The starting design was an antibody Fv modelled against a largely helical surface of a gammaproteobacterial lysozyme inhibitor LprI-like N-terminal domain-containing protein. It sat mainly on its first two heavy-chain loops, with the second light-chain loop as another foothold.

Target sequence: MLPAVLSAGEDRCKDPITTPDINYCAYQEVLAAEEVMDRYLAASRERFAEEPEVVAAIDTAQESWLEYRDKHCGSVYTLWSGGSVRGLMANQCRLDSTEHRTYELWQAFLTFMDSTPPVLPEPKRDSE

Starting design: VH: EVQLVESGGVLVKPGGSLKLSCAASGFSFTSYKMSWVRQTPEKRLEWVATITAVTGKTYYTDDVKGRFTVSRDNARNNLFLQMSHLRSEDTGIYYCSRGGIQGGLEFWGRGTTLTVSS VL: DIQMTQSPTSLSVSVGETVTITCRISENVDNNLAWYQQKEGKSPQLLVYAADFLMDGVPSRFSGSGSGTQYSLKINSLQSEDFGNYYCQHNYKDRITFGGGTKVEIK

A model of the two together, with the target as the first chain:
Amino acid sequence: MLPAVLSAGEDRCKDPITTPDINYCAYQEVLAAEEVMDRYLAASRERFAEEPEVVAAIDTAQESWLEYRDKHCGSVYTLWSGGSVRGLMANQCRLDSTEHRTYELWQAFLTFMDSTPPVLPEPKRDSE
Amino acid sequence: EVQLVESGGVLVKPGGSLKLSCAASGFSFTSYKMSWVRQTPEKRLEWVATITAVTGKTYYTDDVKGRFTVSRDNARNNLFLQMSHLRSEDTGIYYCSRGGIQGGLEFWGRGTTLTVSS
Amino acid sequence: DIQMTQSPTSLSVSVGETVTITCRISENVDNNLAWYQQKEGKSPQLLVYAADFLMDGVPSRFSGSGSGTQYSLKINSLQSEDFGNYYCQHNYKDRITFGGGTKVEIK
């Protein structure tokens, strides 16, 4: 597993210049961030597996958040219509939103009130 | 890079059953609601069913309720449509589609053809 | 379900002409209306979302307009690659409805 998004083996993403390469690399970062979020979601569900009402609430919140992300980043896509950076701006929105969501899942479900180590490491956060 | 590949469409007699599949790749399948849309021989588009990404909640057009079941396997990136009590008006090309921008269906598969005829 | 009436059912036009396709919806709904193009032998492709915003890569000769119960897709100076079928689509309370379609063909 790569420690950083798209760092190994991606010549297109070392110094992307063309609009197709920039968009491709931004999209690859989103895919990697979504994979991390899916791991933290799965861990959250597993930790509370014996409490099905908690798991259902986690899933409902995640569904609502997915809808929010698509609408919010859709508004960014609309804002940048006609511009060459449209794809980049929308994918950066998706990336930032996804990384923050992973942190929310971690903070709410994968930590303890005492000094017990978290179930998974504190995830990367954007510069919030 | 987003790919949606439908399969399973064949000739079936009225009253028969069939399961359609859609294999997804090139995106995080678990992050998107998925839909089935069919196209009649007269070229009309008809929404069939939608399933949500995480909760698995399902929605159906009225004339397929009780006959069709949409499902997904998030581990294998597959979408399914289980159909029963098939009628001639179910004949058409069945597309798998991914939800996207503000209610628009941004990505579509190539379709699989179902014919219901005696 | 919301009923949608799309007109005309077909158009026979020449390259360079302007085409307008209209979609009327049975209820006053928000601007969550989309337009699709389907070329012969291909799957539908999203052109317009939210009534009047173009998807990336769609030529500026396409424009969407309308609100409430009536919406239009306009193609200015139609090109040879624009022939095909066009559909409007609306989402309402997790239900999707399509218009009946418009065939745009060469005169």
């Amino acid at each position: 597993m790569l420690p950083a998004v798209l760092s190994a083996g991606e010549d297109r993403c070392k110094d992307p210049i063309t609009t197709p390469d920039i968009n491709y690399c931004a999209y690859q970062e989103v895919l990697a961030a979504e994979e991390v979020m899916d791991r933290y979601l799965a861990a959250s569900r597993e930790r509370f597996a014996e409490e099905p009402e908690v798991v259902a609430a986690i899933d409902t919140a995640q569904e609502s958040w997915l809808e929010y992300r698509d609408k919010h980043c859709g508004s960014v896509y609309t804002l940048w219509s006609g511009g060459s950076v449209r794809g980049l701006m929308a994918n950066q929105c998706r990336l930032d939103s996804t990384e923050h969501r992973t942190y929310e899942l971690w903070q709410a479900f994968l930590t303890f009130m005492d000094s017990t180590p978290p179930v998974l490491p504190e995830p990367k956060r954007d510069s919030e | 890079e987003v790919q949606l590949v439908e399969s399973g469409g064949v000739l079936v007699k009225p009253g028969g059953s069939l399961k359609l599949s859609c294999a997804a790749s090139g995106f995080s399948f678990t992050s998107y609601k998925m839909s089935w849309v069919r196209q009649t021989p007269e070229k009309r588009l008809e929404w069939v069913a939608t399933i949500t990404a995480v909760t698995g909640k399902t929605y159906y057009t009225d004339d397929v309720k009780g006959r069709f079941t949409v499902s997904r396997d998030n581990a294998r990136n597959n979408l399914f449509l289980q159909m029963s009590h098939l009628r001639s008006e179910d004949t058409g090309i069945y597309y798998c589609s991914r939800g996207g921008i503000q209610g628009g269906l941004e990505f579509w598969g190539r379709g699989t053809t179902l014919t219901v005829s005696s | 379900d919301i009923q949608m009436t799309q007109s005309p059912t077909s158009l026979s036009v020449s390259v360079g002409e302007t085409v307008t396709i209209t979609c009327r919806i049975s209820e006053n709904v928000d601007n969550n209306l989309a337009w699709y193009q389907q070329k012969e032998g291909k799957s539908p492709q999203l052109l317009v979302y939210a009534a009047d915003f173009l998807m990336d890569g769609v030529p500026s000769r396409f424009s969407g307009s309308g609100s409430g119960t009536q919406y239009s897709l306009k193609i200015n100076s139609l090109q040879s690659e624009d022939f095909g079928n066009y559909y409007c689509q609306h989402n309402y309370k997790d239900r999707i409805t399509f218009g009946g379609g418009t065939k745009v063909e060469i005169k």

Binder residues carry the prefix H: or L: and are numbered sequentially along each chain; unprefixed residues are the target's. Every structure and every change in binding described here was computed, and none was checked by experiment.

In CDR-H1, the H:G26 backbone hydrogen-bonded to Y27, H:S28 lay against E34 and H:T30 bonded to D38. CDR-H2 gathered around E63, offering it backbone hydrogen bonds from H:A53, H:V54 and H:T55. On the light side, H-chain contacts gave way to L:Y49 resting on Y77, L:F53 on T78, and a bond from the L:L54 backbone to R86.

The first mutant combined I to Y at position H:101, G to A at H:104 and F to W at L:53. Following these mutations, predicted binding was enhanced, and all three were kept. The isoleucine in CDR-H3 had only grazed G74, whereas the tyrosine lay against D70, C73 and R94. The tryptophan left T78 for Y77, G87 and A90, where small target side chains plausibly made room for a broad ring. H:104 made no lasting contact in either form. The pose shifted, exchanging the old L:Y49 and L:L54 contacts for hydrogen bonds from H:R98 to Y27 and the H:Q102 backbone to D70, plus a salt bridge from L:D52 to R86. No single mutation could be given the credit.

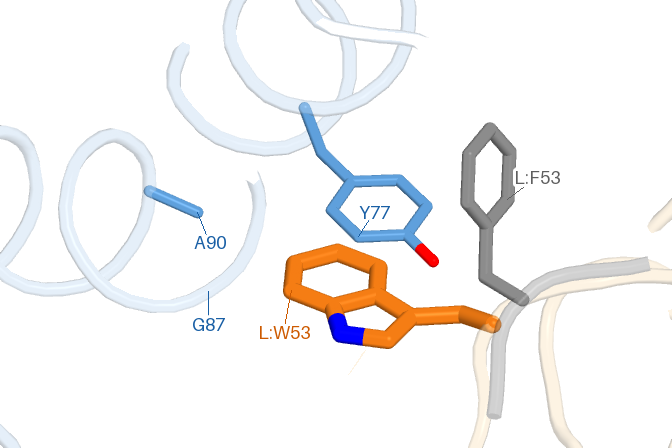
F to W at L:53 beside Y77, G87 and A90, with the old binder laid onto the new pose, the old side chain gray, the new one orange and target residues blue. The close-ups each come from a single predicted structure, whose polar contacts are dashed; the text follows the consensus of the predictions, so the two can differ.

With T to W at position H:52, the mutant was predicted to perform on a par with the best design so far, and was not kept. The threonine had hydrogen-bonded to E63, and the tryptophan leaned against it instead, so that bond seemed dispensable.

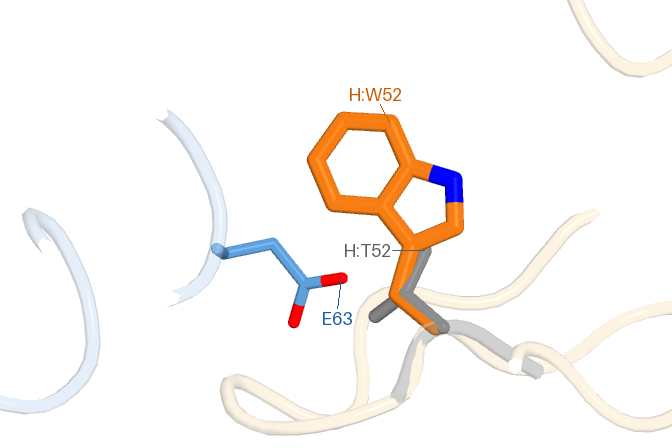
T to W at H:52, with E63.

Y to H at position H:101 left the modelled interaction essentially undisturbed. The smaller ring gave up D70 and C73 but stayed against R94 and formed a hydrogen bond to it, perhaps an even trade. The tyrosine remained.

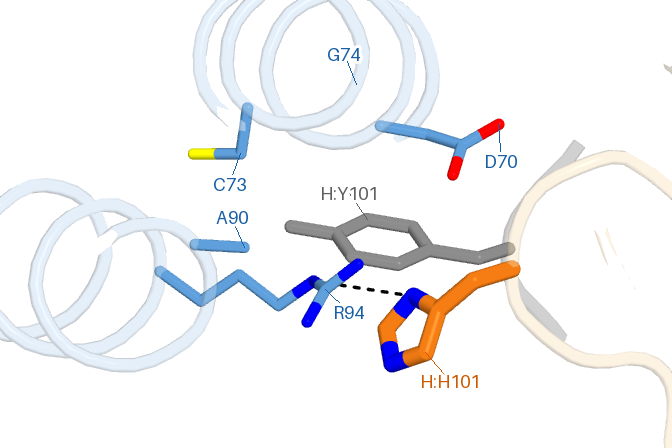
Y to H at H:101, with D70, C73, G74, A90 and R94.

After G to Q at position H:26, S to Y at H:28 and A to G at H:53, predicted affinity fell sharply. H:26 had no stable contact before or after, and the glycine at H:53 kept the backbone bond to E63. The bulky tyrosine settled on L41, whereas the serine had lain on E34. In the shifted pose, H:T30 lost D38 and H:Y32 lost its bond and packing with E34, moving to D59 and L66 respectively, while H:V54 picked up T60. Pulling CDR-H1 off its acidic partners may have been the cost, though the responsible mutation was not isolated.

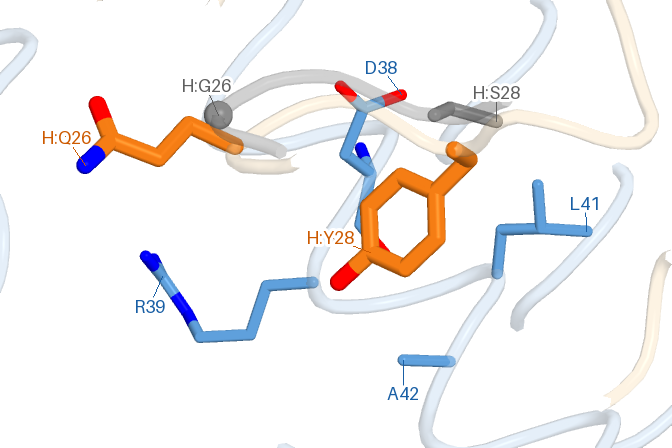
S to Y at H:28 and G to Q at H:26 near D38, R39, L41 and A42, with the old binder laid onto the new pose.

Relative to the best design so far, N to E at position L:32 was predicted to bind better, and it was carried forward. The CDR-L1 asparagine had no consistent partner, but the longer, charged glutamate formed a salt bridge with K71. It also came near the like-charged D70, a penalty that was apparently outweighed. Elsewhere, framework residue L:Y49 gained a hydrogen bond to R94.

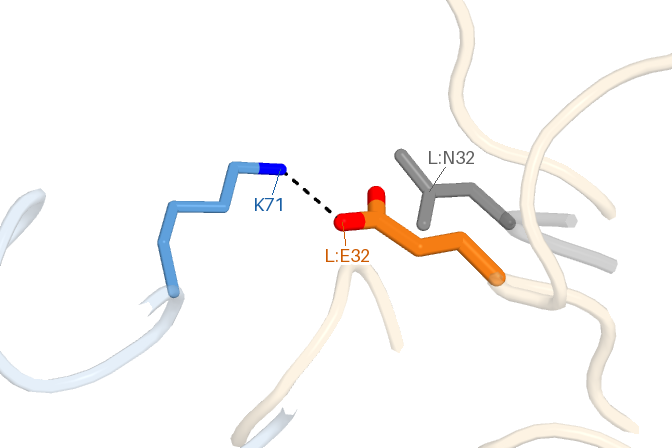
N to E at L:32, with K71.

Following R to I at position L:95, computed binding was about the same, and the arginine stayed. Neither side chain at this CDR-L3 position engaged the target steadily. H:T52 stopped packing against E63, at no evident cost.

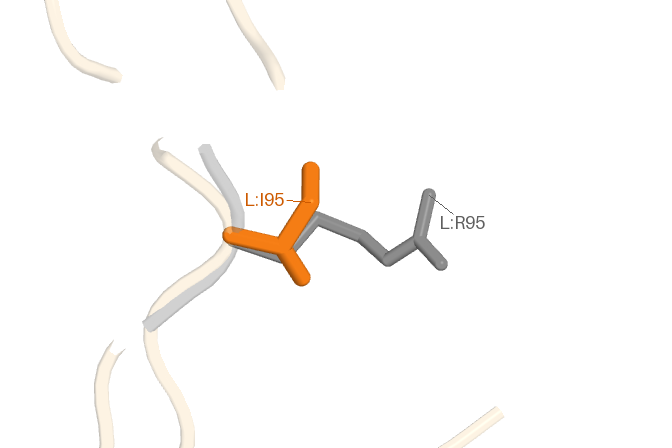
R to I at L:95, with no target residue near enough to draw.

The form with T to I at position H:55 was expected to roughly match the best design so far, and was set aside. Isoleucine, also branched, preserved the packing on D59 and E63 and the backbone bond to E63. The threonine's side-chain bond to E63 disappeared, as did the H:A53 backbone bond, suggesting that this cluster had bonds to spare.

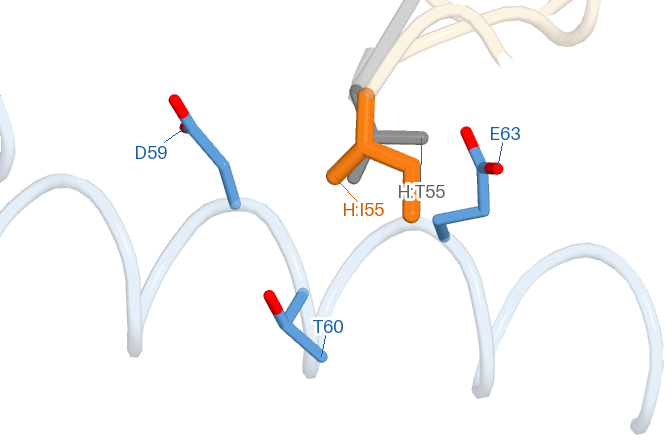
T to I at H:55, with D59, T60 and E63.

F to L at position H:107 made no appreciable difference to the predicted interaction and was not adopted. The CDR-H3 phenylalanine had only brushed Y27, so little was lost when the leucine fell out of contact. Across the interface, L:W53 added packing against N91.

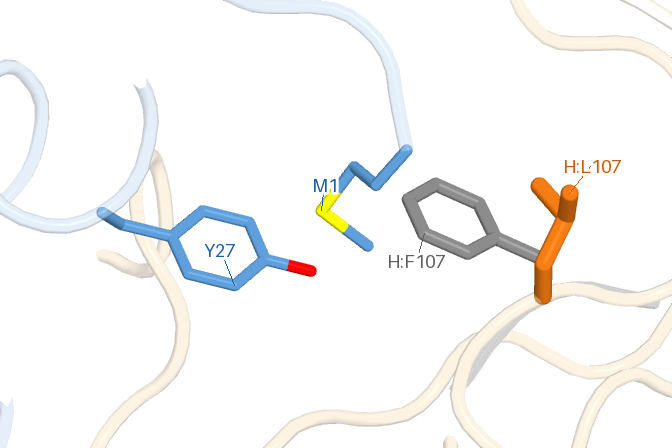
F to L at H:107, with M1 and Y27.

With F to L at position H:27, S to D at H:31 and R to Y at H:98, predicted affinity dropped steeply. No reliable pose emerged, so the new contacts could not be read. Previously H:F27 had grazed E35, H:S31 had lightly touched E34, M37 and L66, and H:R98 had bonded to Y27. An aspartate near E34 might well be repelled, but this mutant could not separate that from the other changes.

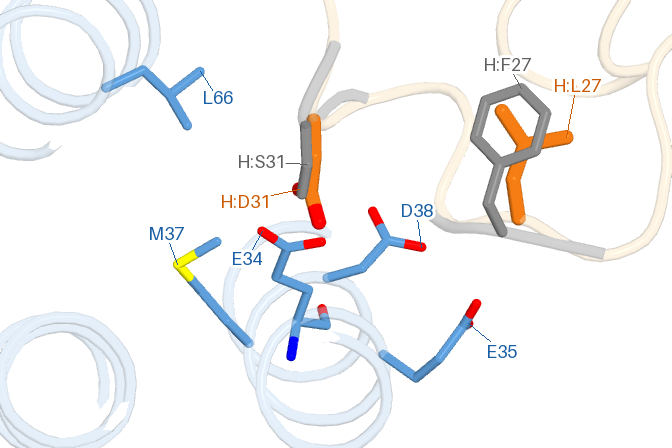
S to D at H:31 and F to L at H:27 near E34, E35, M37, D38 and L66, with the mutant laid onto the earlier design's pose.

T to S at position H:52 was predicted to bind about as well as the best design so far, which stood. Serine kept the hydrogen bond to E63 without the packing, while tryptophan had done the reverse. Either contact, it seemed, could be given up.

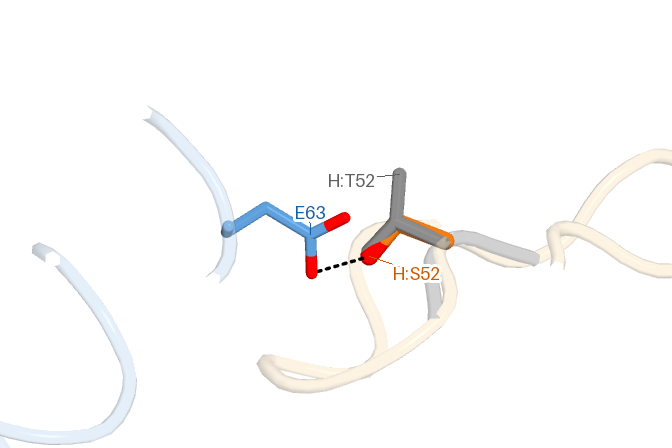
T to S at H:52, with E63.

Following A to N at position H:53, T to I at H:55 and Y to E at L:49, modelled binding was reduced. The asparagine rested on L66 and lacked alanine's backbone bond to E63. The isoleucine again lost the side-chain bond to E63, this time also touching T60. The glutamate, despite its complementary charge, did not replace the tyrosine's bond to R94. The H:Q102 bond to D70 and the H:T52 packing on E63 went too. Since the isoleucine alone had been neutral, suspicion fell on the other two mutations or on the combination.

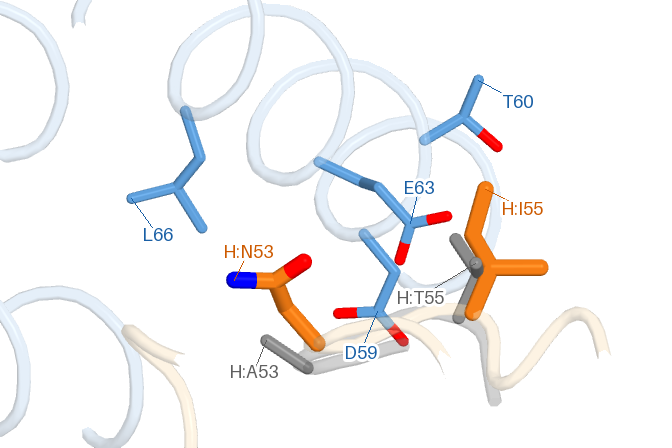
T to I at H:55 and A to N at H:53, with D59, T60, E63 and L66.

On its own, F to L at position H:27 was predicted to perform far worse than the best design so far. Its direct contacts did not explain this, since both side chains merely skimmed E35. The surroundings did rearrange: H:S28 and H:S31 gained bonds to D38 and H:Y101 to E34, while the backbone bonds from H:S28 to E35 and H:A53 to E63 vanished, along with the H:T52 packing. The phenylalanine may have supported the shape of CDR-H1, and its loss could account for much of the damage in the earlier triple mutant that shared it.

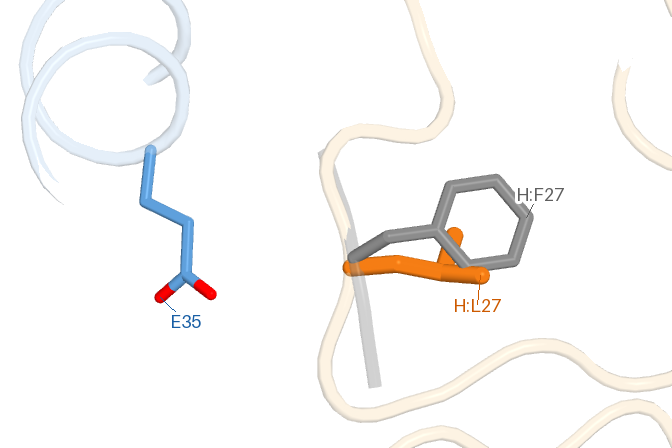
F to L at H:27, with E35.

Together, S to N at position H:31, T to K at H:55 and W to K at L:53 severely undermined the predicted interaction. The asparagine gained a hydrogen bond to D38. H:K55 kept the packing and backbone bond, with its side chain bonding to T60 in place of E63. L:K53 stayed on Y77 and bonded to T78, but abandoned G87, A90 and R94. Other new bonds linked H:S28 to D38, H:Y101 to R94 and the L:L54 backbone to Y77, while the same H:S28, H:T52 and H:A53 contacts were lost as in the previous mutant. Replacing a broad ring with a flexible cation near R94 was a plausible cause, though not an isolated one.

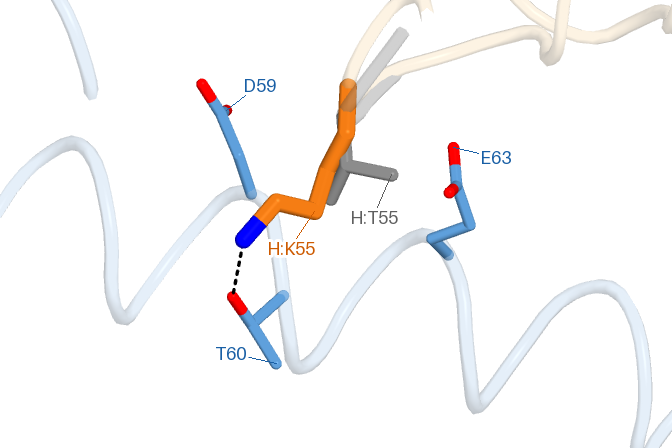
T to K at H:55, with D59, T60 and E63.

After R to K at position H:98, predicted affinity increased, and the lysine was kept. The arginine at the base of CDR-H3 had hydrogen-bonded to Y27, whereas the lysine hardly reached it, and the H:S28 backbone bond to E35 was also lost. These contacts did not explain the gain; a slimmer cation may simply have fitted better between the loops.

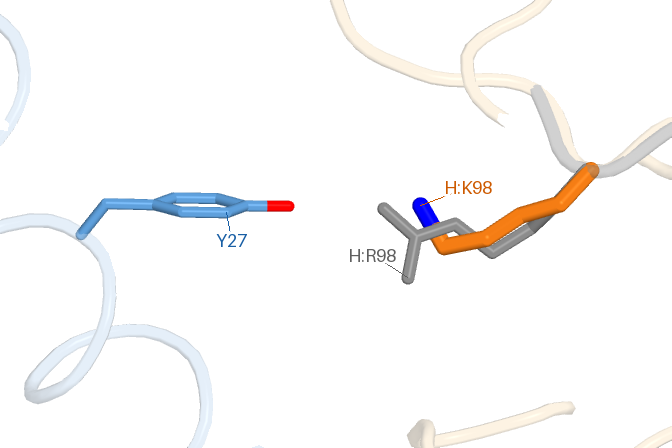
R to K at H:98, with Y27.

That mutant was the best overall, with a confidently modelled interface and far better predicted binding than the start. It carried H:K98, H:Y101, H:A104, L:E32 and L:W53.

Final design: VH: EVQLVESGGVLVKPGGSLKLSCAASGFSFTSYKMSWVRQTPEKRLEWVATITAVTGKTYYTDDVKGRFTVSRDNARNNLFLQMSHLRSEDTGIYYCSKGGYQGALEFWGRGTTLTVSS VL: DIQMTQSPTSLSVSVGETVTITCRISENVDNELAWYQQKEGKSPQLLVYAADWLMDGVPSRFSGSGSGTQYSLKINSLQSEDFGNYYCQHNYKDRITFGGGTKVEIK

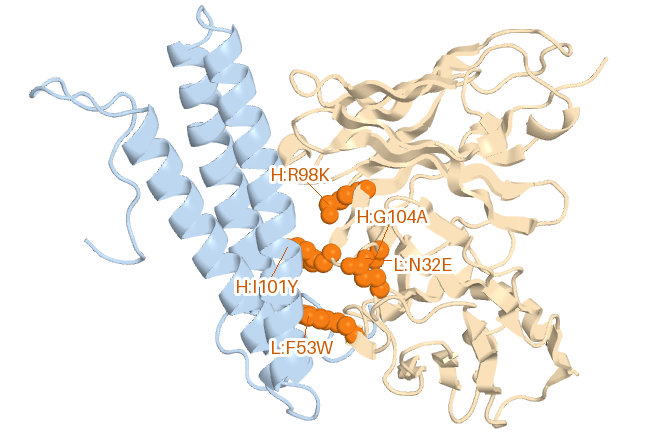
The whole final complex, with the target pale blue, the binder pale orange and side chains that differ from the start shown as orange spheres.

For this target, the predictions favored neutral hydrogen-bond donors facing the acidic helical surface: H:S28 and H:T30 at D38, H:Y32 at E34, and the backbone of H:53 to H:55 around E63, with H:V54 packing alongside. They favored aromatic rings flanking R94, with tyrosine or histidine at H:101 and tryptophan at L:53 spanning Y77, G87, A90 and N91. Around these, H:Q102 bonded to D70, L:Y49 to R94 and H:E106 to Y27, while acidic light-chain residues met the basic sites: L:E32 with K71, L:D52 with R86 and L:D56 with R12. Lysine was preferred to arginine at H:98, and H:52, H:107 and L:95 tolerated the replacements tried, as H:55 did isoleucine.

The clearest thing to avoid was leucine in place of H:F27, however little that ring touched the target. Bulk at H:28, acid at H:31 or L:49, replacing H:A53, and lysine at H:55 or L:53 also deserved caution, although they appeared only in combinations. Extra hydrogen bonds alone were a poor guide to predicted affinity.